The target is a Knr4/Smi1-like domain-containing protein from Gimesia.

Target sequence: MNEQTYEAFYQAHVETHNVLGCSENEVSVLERMHGVRLPEDYRRFLVLMGREADIRHLIGSHYLFPQLNDLQQWGKELLAGRQMQELPENSFVIMMHQGYQFYFLWNGGVYYFLEGETEFERRFDSFTEWFCCYTFPE

Starting minibinder sequence: QYFVGKEPVKMSEENLKKFKKVIKLSKESDKEKDMFKFADLDEEIEKLAKEILLSNGIEFTDENLYFFYRLKYKERDKL

This is the structural model for those sequences.
Amino acid sequence: MNEQTYEAFYQAHVETHNVLGCSENEVSVLERMHGVRLPEDYRRFLVLMGREADIRHLIGSHYLFPQLNDLQQWGKELLAGRQMQELPENSFVIMMHQGYQFYFLWNGGVYYFLEGETEFERRFDSFTEWFCCYTFPE
Amino acid sequence: QYFVGKEPVKMSEENLKKFKKVIKLSKESDKEKDMFKFADLDEEIEKLAKEILLSNGIEFTDENLYFFYRLKYKERDKL
């Protein structure tokens, strides 16, 4: 089911050359470098379109490989600047909007943080739900 | 003195006008609930960011855009 969502987006954009995926090896390296196991639906997103996706509602956001490596550090820096929270163990930042707010995978869901706040907010129960919100906002 | 990461940014009269507009649009974007208008605002912000960066000889890359966004965030209440 999750693959059908990403496959539909991929098929709608492949003819315009607006999507490009990561290799399986690139995803595995990402997991090893950051000490995480990525959920299958997010892994599928990365393989289909993790390098280029041209998602209009994500203009102003960083969410693509190879910048994902930097997102992990940038997320930590946003939190460290206030000494209020740390990223939870086994979390992974999937998107940062304009350098001051981000979403991350944790504990089977997708959480949100806004710089200046003191709490993480669980906003979605899966990457797929997050993805559908930003690519099919109807 | 303004910086994008380690790179000094000269805010000419024209660039300062653009930067103030970036801040104004960012505040509008923070309050916008319509996803199409939100995307339009963020597209304009990115366009202005690119113009300011390129006018200073700073390459438009994901990293430099991130640093620009950090500058915007730090200055948002000063202008």

The structures here are computed rather than measured, so read every effect on binding as a prediction.

## Step 1: Position 36

What does F36->D do, in the binder's second helix, where F36 only grazes target R56 and H57? It is predicted to strengthen binding and becomes the running best. D36 forms a salt bridge and a backbone hydrogen bond with R56, and also hydrogen-bonds to H57. A small acid probably suits this basic, polar patch better than an aromatic ring.

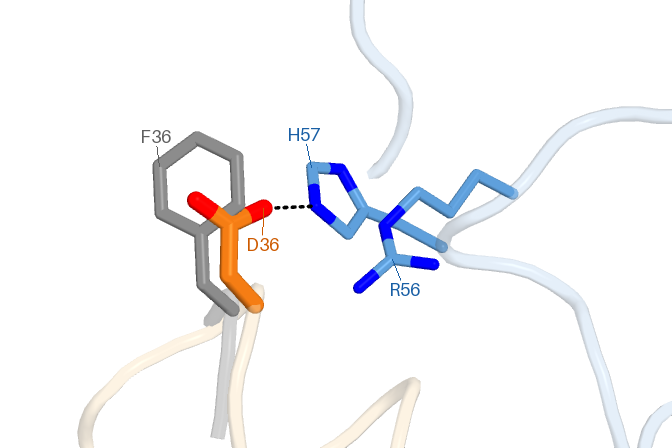
F36->D beside target R56 and H57, with the old side chain gray, the new one orange and target residues blue. These views use one predicted model apiece and draw its polar contacts as dashes; the description keeps to bonds found in a majority of the models.

## Step 2: Position 46

Binder E46, further along that helix, lightly brushes target I59 and G60, so what follows from E46->Q? Predicted binding weakens sharply, and the variant cannot be placed on the target with confidence. The charge may matter, but such faint contacts do not explain the loss.

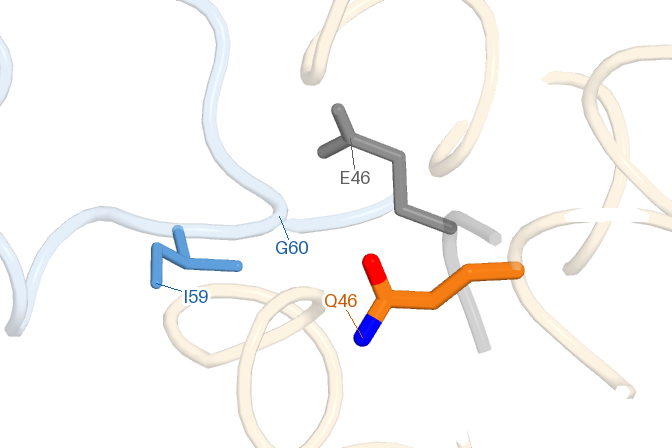
E46->Q near target I59 and G60, with the variant laid onto the earlier pose.

## Step 3: Positions 40, 62, 65 and 66

How does D40->E/D62->S/L65->M/Y66->D fare? Binder D40 pairs with target R56; in the third helix, D62 contacts target H62 and Q67, L65 meets H62, and Y66 lies against W74, M96 and G99.

The set is predicted to weaken binding greatly. The pose shifts, E40 loses the salt bridge, S62 and M65 make only glancing contact, and D66 hydrogen-bonds to target H62 instead. Losing the ring at 66 is a plausible cause, though it is not isolated here.

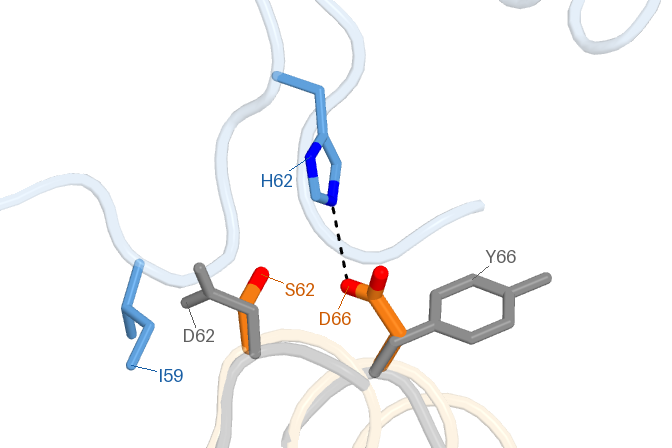
Y66->D and D62->S near target I59 and H62, with the old binder laid onto the new pose.

## Step 4: Position 43

In the running best, binder E43 rests against target I59, so what comes of E43->W? Predicted binding is essentially unchanged, and the change is not kept. W43 also rests on I59, suggesting that this position tolerates bulk without profiting from it.

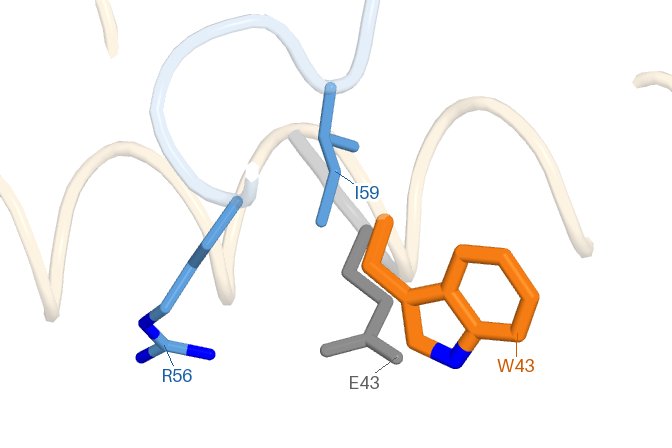
E43->W beside target R56 and I59.

## Step 5: Positions 35, 39, 69 and 73

What about M35->F/A39->N/Y69->A/Y73->F? Binder M35 touches target H57, A39 touches R56, Y69 lies against H62 and Q98, and Y73 against Y100 and E115.

Binding is predicted to be far weaker, and no reliable pose emerges. Cutting Y69 down to a methyl side chain could leave a gap, but any of the changes might contribute.

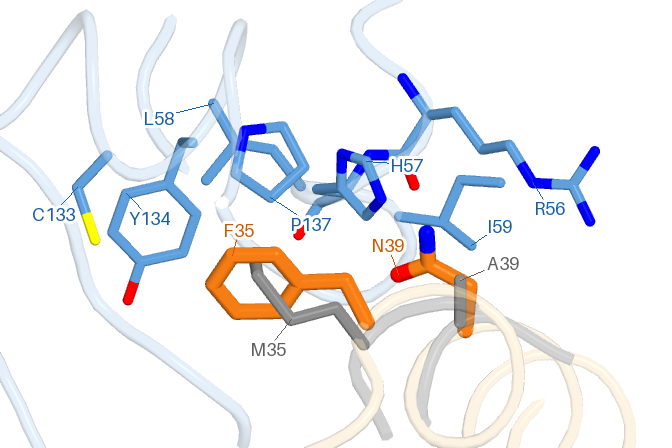
M35->F and A39->N with target residues including R56, H57, Y134 and P137.

## Step 6: Position 69

What happens with Y69->N alone, where the binder's ring spans target H62 and Q98? This is predicted to weaken binding severely. N69 still meets Q98 but no longer H62, probably because it is too short. New contacts from binder Y66 and R70 to target L78 do not compensate.

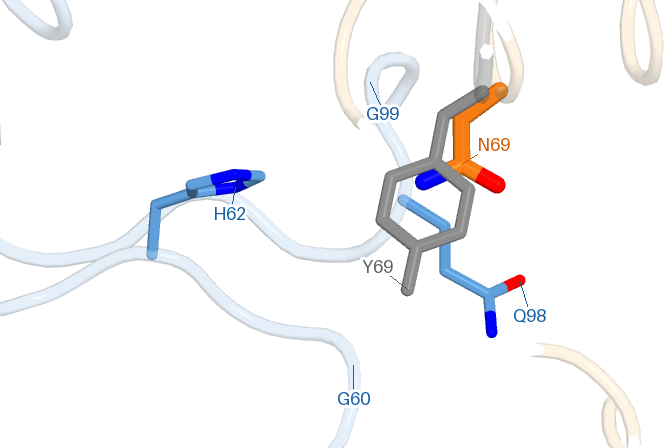
Y69->N among target G60, H62, Q98 and G99.

## Step 7: A leucine at 69

How does Y69->L do in that same spot against target H62 and Q98? It is predicted to weaken binding, though less than asparagine. L69 likewise keeps Q98 and loses H62, so a nonpolar side chain seems insufficient without the reach.

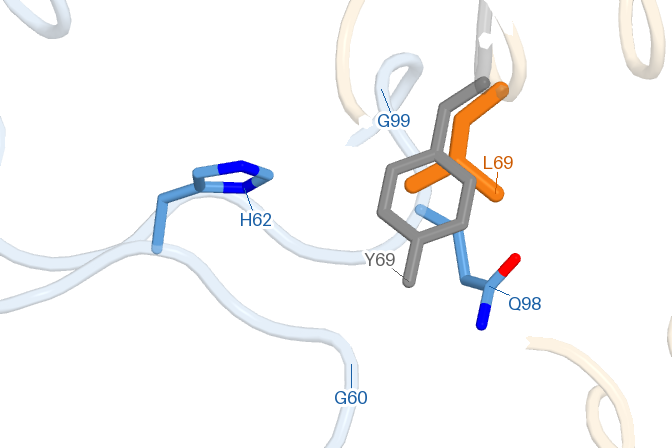
Y69->L among target G60, H62, Q98 and G99.

## Step 8: An arginine at 69

And Y69->R, again replacing the ring that meets target H62 and Q98? Predicted binding holds about level, and the running best keeps Y69. R69 hydrogen-bonds to H62, Q98 and the backbone of G60, while binder D42 loses its contacts with I59 and Q98. Across these variants, reaching both H62 and Q98 appears to matter more than being aromatic.

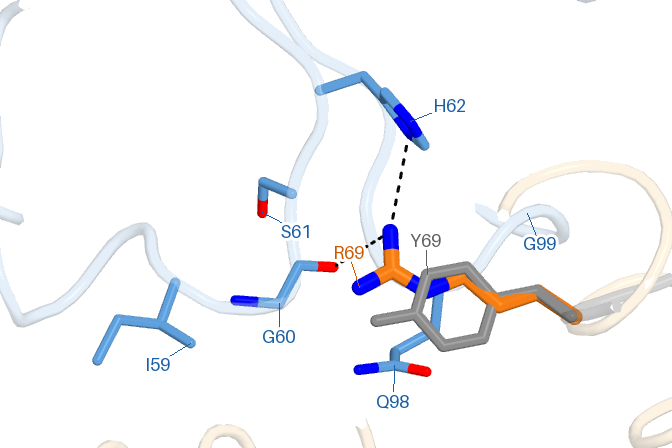
Y69->R with target residues including G60, H62 and Q98.

## Step 9: Positions 39, 43, 46 and 62

Where does A39->V/E43->N/E46->M/D62->N lead? Binder A39 sits against target R56, E43 against I59, E46 just beside I59 and G60, and D62 against H62 and Q67.

The combination is predicted to weaken binding. M46 gains contact with I59, but N43 pulls back from it and N62 loses Q67. V39 stays on R56, while binder D40 loses its salt bridge there and D36 loses hydrogen bonds to R56 and H57. Disturbing that patch may be the cost, though no single change can be blamed.

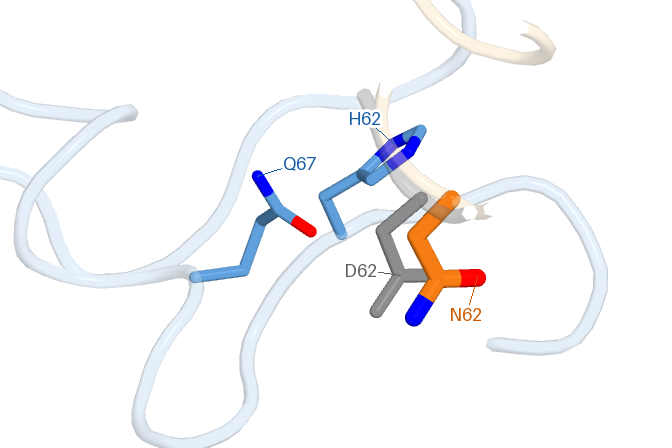
D62->N beside target H62 and Q67.

## Step 10: Position 42

Binder D42 lies against target I59 and hydrogen-bonds to Q98, so what does D42->N bring? It is predicted to strengthen binding and is carried forward. N42 makes the same contacts, which leaves the gain unexplained by them. A neutral amide may be easier than a charge to bury beside nonpolar I59.

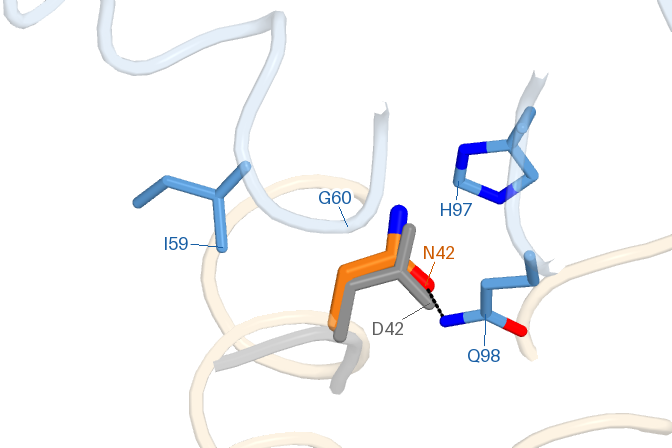
D42->N among target I59, G60, H97 and Q98.

## Step 11: Positions 38, 43, 63 and 76

What is the effect of F38->N/E43->M/E63->Q/R76->M? Binder F38 touches target H97, E43 touches I59, E63 skims Q67 and W74, and R76 has no lasting contact.

Predicted binding hardly moves, and the set is not kept. N38 lets go of H97, M43 stays on I59, and Q63 and M76 remain peripheral. The ring at 38 may be dispensable, unless another change offsets its loss.

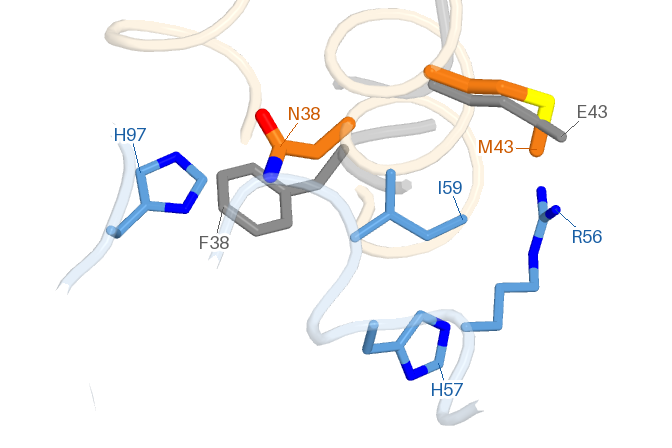
E43->M and F38->N near target R56, H57, I59 and H97.

## Step 12: Position 73

What does Y73->R offer, where the binder's tyrosine meets target Y100 and E115 and hydrogen-bonds to the E115 backbone? It is predicted to leave binding much as it was, so Y73 stays. R73 keeps Y100 and the backbone bond and adds a salt bridge to E115, which perhaps only makes up for the lost ring packing.

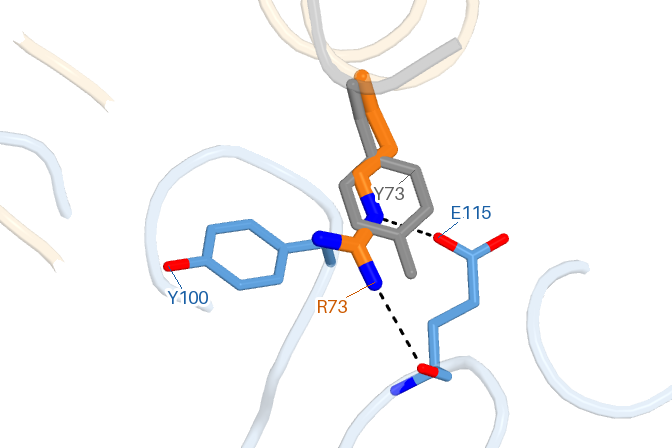
Y73->R beside target Y100 and E115.

## Step 13: Positions 7, 35, 42 and 67

How does the binder respond to E7->I/M35->P/N42->D/F67->L? Its E7 and F67 make no steady target contact, M35 lies on target H57 and Y134, and N42 meets I59 and Q98.

A large weakening of binding is predicted. P35 touches H57 and P137, while D42 only grazes its neighbors. Reversing step 10 probably contributes, and proline may also strain the second helix.

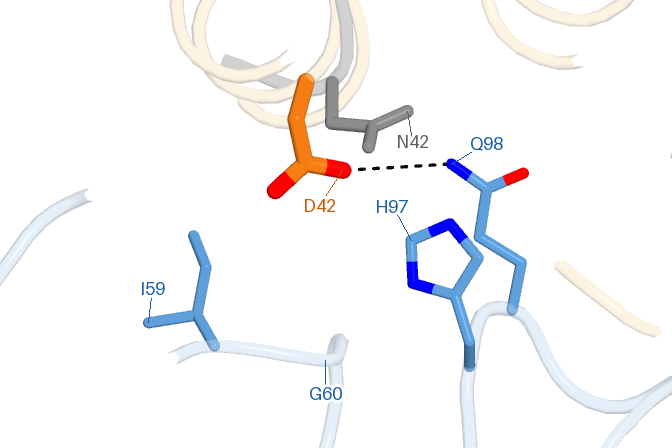
N42->D among target I59, G60, H97 and Q98.

## Step 14: Positions 43, 62, 73 and 75

What results from E43->L/D62->S/Y73->R/E75->N? Binder E43 touches target I59, D62 meets H62 and Q67, Y73 meets Y100 and E115, and E75 has no stable contact.

Together these are predicted to strengthen binding, giving a new running best. L43 rests on I59, S62 adds hydrogen bonds to H62 and Q67, and R73 pairs with E115. Shedding negative charge may help against this acidic protein, but no one change earns the credit, and Y73->R alone made little difference.

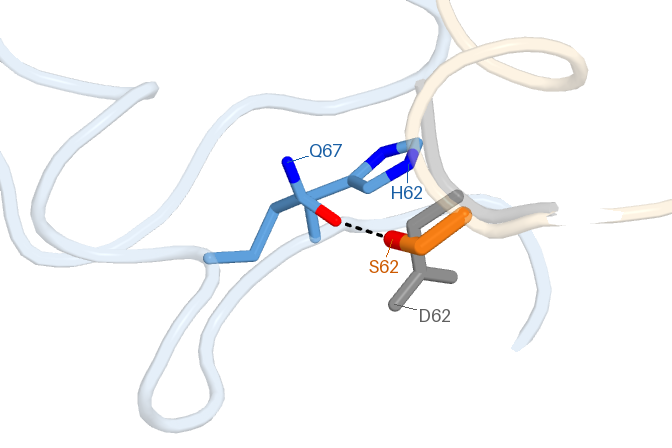
D62->S beside target H62 and Q67.

## Step 15: Position 62

Binder S62 hydrogen-bonds to target H62 and Q67, so what does S62->A do? Binding is predicted to stay about the same, and S62 is retained. A62 keeps the backbone hydrogen bond with H62 and nestles against Q67, suggesting that the hydroxyl adds little.

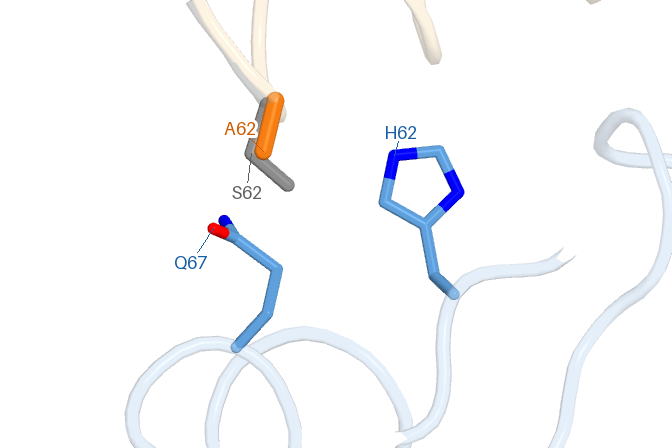
S62->A beside target H62 and Q67.

## Step 16: Positions 42, 63, 66 and 70

What comes of N42->L/E63->I/Y66->F/R70->V? Binder N42 meets target I59 and Q98, E63 skims Q67 and W74, and Y66 covers W74, M96 and G99. R70 hydrogen-bonds to the G99 backbone and pairs with E115.

This is predicted to weaken binding drastically, leaving no trustworthy pose. The new side chains cannot make the polar bonds of N42 and R70, a likely but unseparated cause.

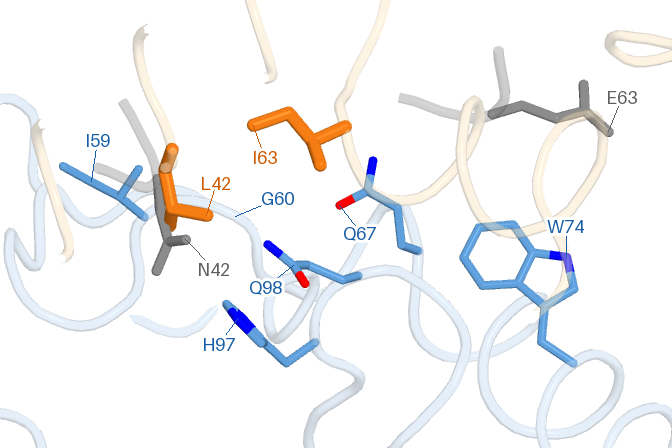
N42->L and E63->I with target residues including I59, Q67, W74 and Q98.

## Step 17: Position 66

How does Y66->E fare, where the binder's ring covers target W74, M96 and G99? Predicted binding becomes much weaker. E66 touches only W74, and binder S62 loses its hydrogen bonds to target H62. As step 3 also suggested, an acid seems a poor fit for this largely nonpolar surface.

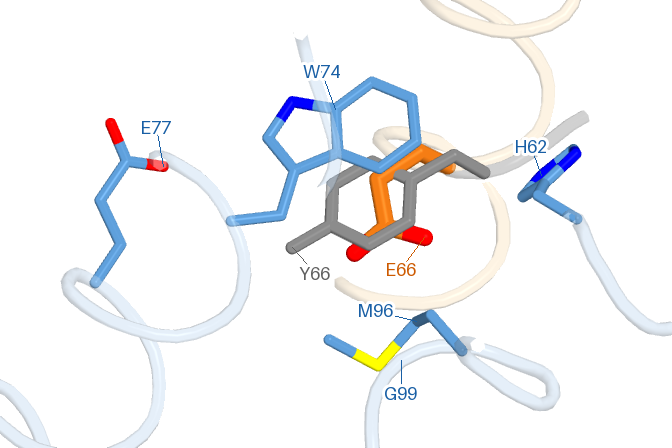
Y66->E among target H62, W74, E77, M96 and G99.

## What this target wants

The best design overall comes from step 14 and carries F36->D/D42->N/E43->L/D62->S/Y73->R/E75->N. It has a confidently modeled interface and is predicted to bind far more strongly than the start.

Final sequence: QYFVGKEPVKMSEENLKKFKKVIKLSKESDKEKDMDKFADLNLEIEKLAKEILLSNGIEFTSENLYFFYRLKRKNRDKL

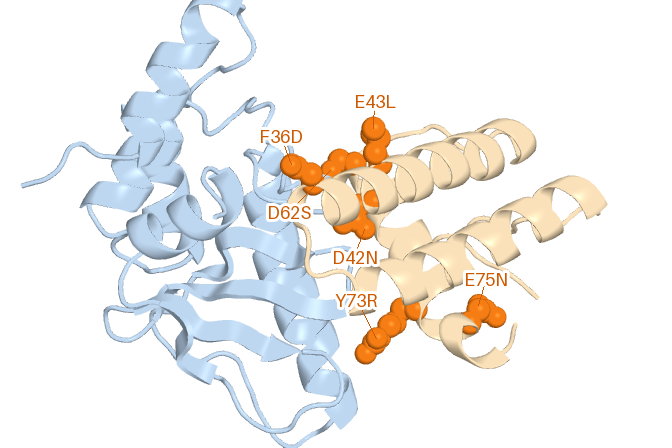
The final complex, with the target pale blue, the binder pale orange and side chains that differ from the start as orange spheres.

On the binder's second helix, the predictions favor aspartate at 36 facing target R56 and H57, with D40 also pairing with R56. They prefer asparagine to aspartate at 42, beside target I59 and Q98. Position 43 accepts several side chains that reach I59.

On the third helix, they favor tyrosine at 66 over target W74, M96 and G99, and a long tyrosine or arginine at 69 spanning H62 and Q98. Small serine or alanine serves at 62, and tyrosine or arginine at 73 against target Y100 and E115. Binder R70 also anchors to target G99 and E115, though it was never changed alone.

The predictions argue against an acid at 66, shorter side chains at 69, and glutamine in place of E46, however little that residue appears to touch.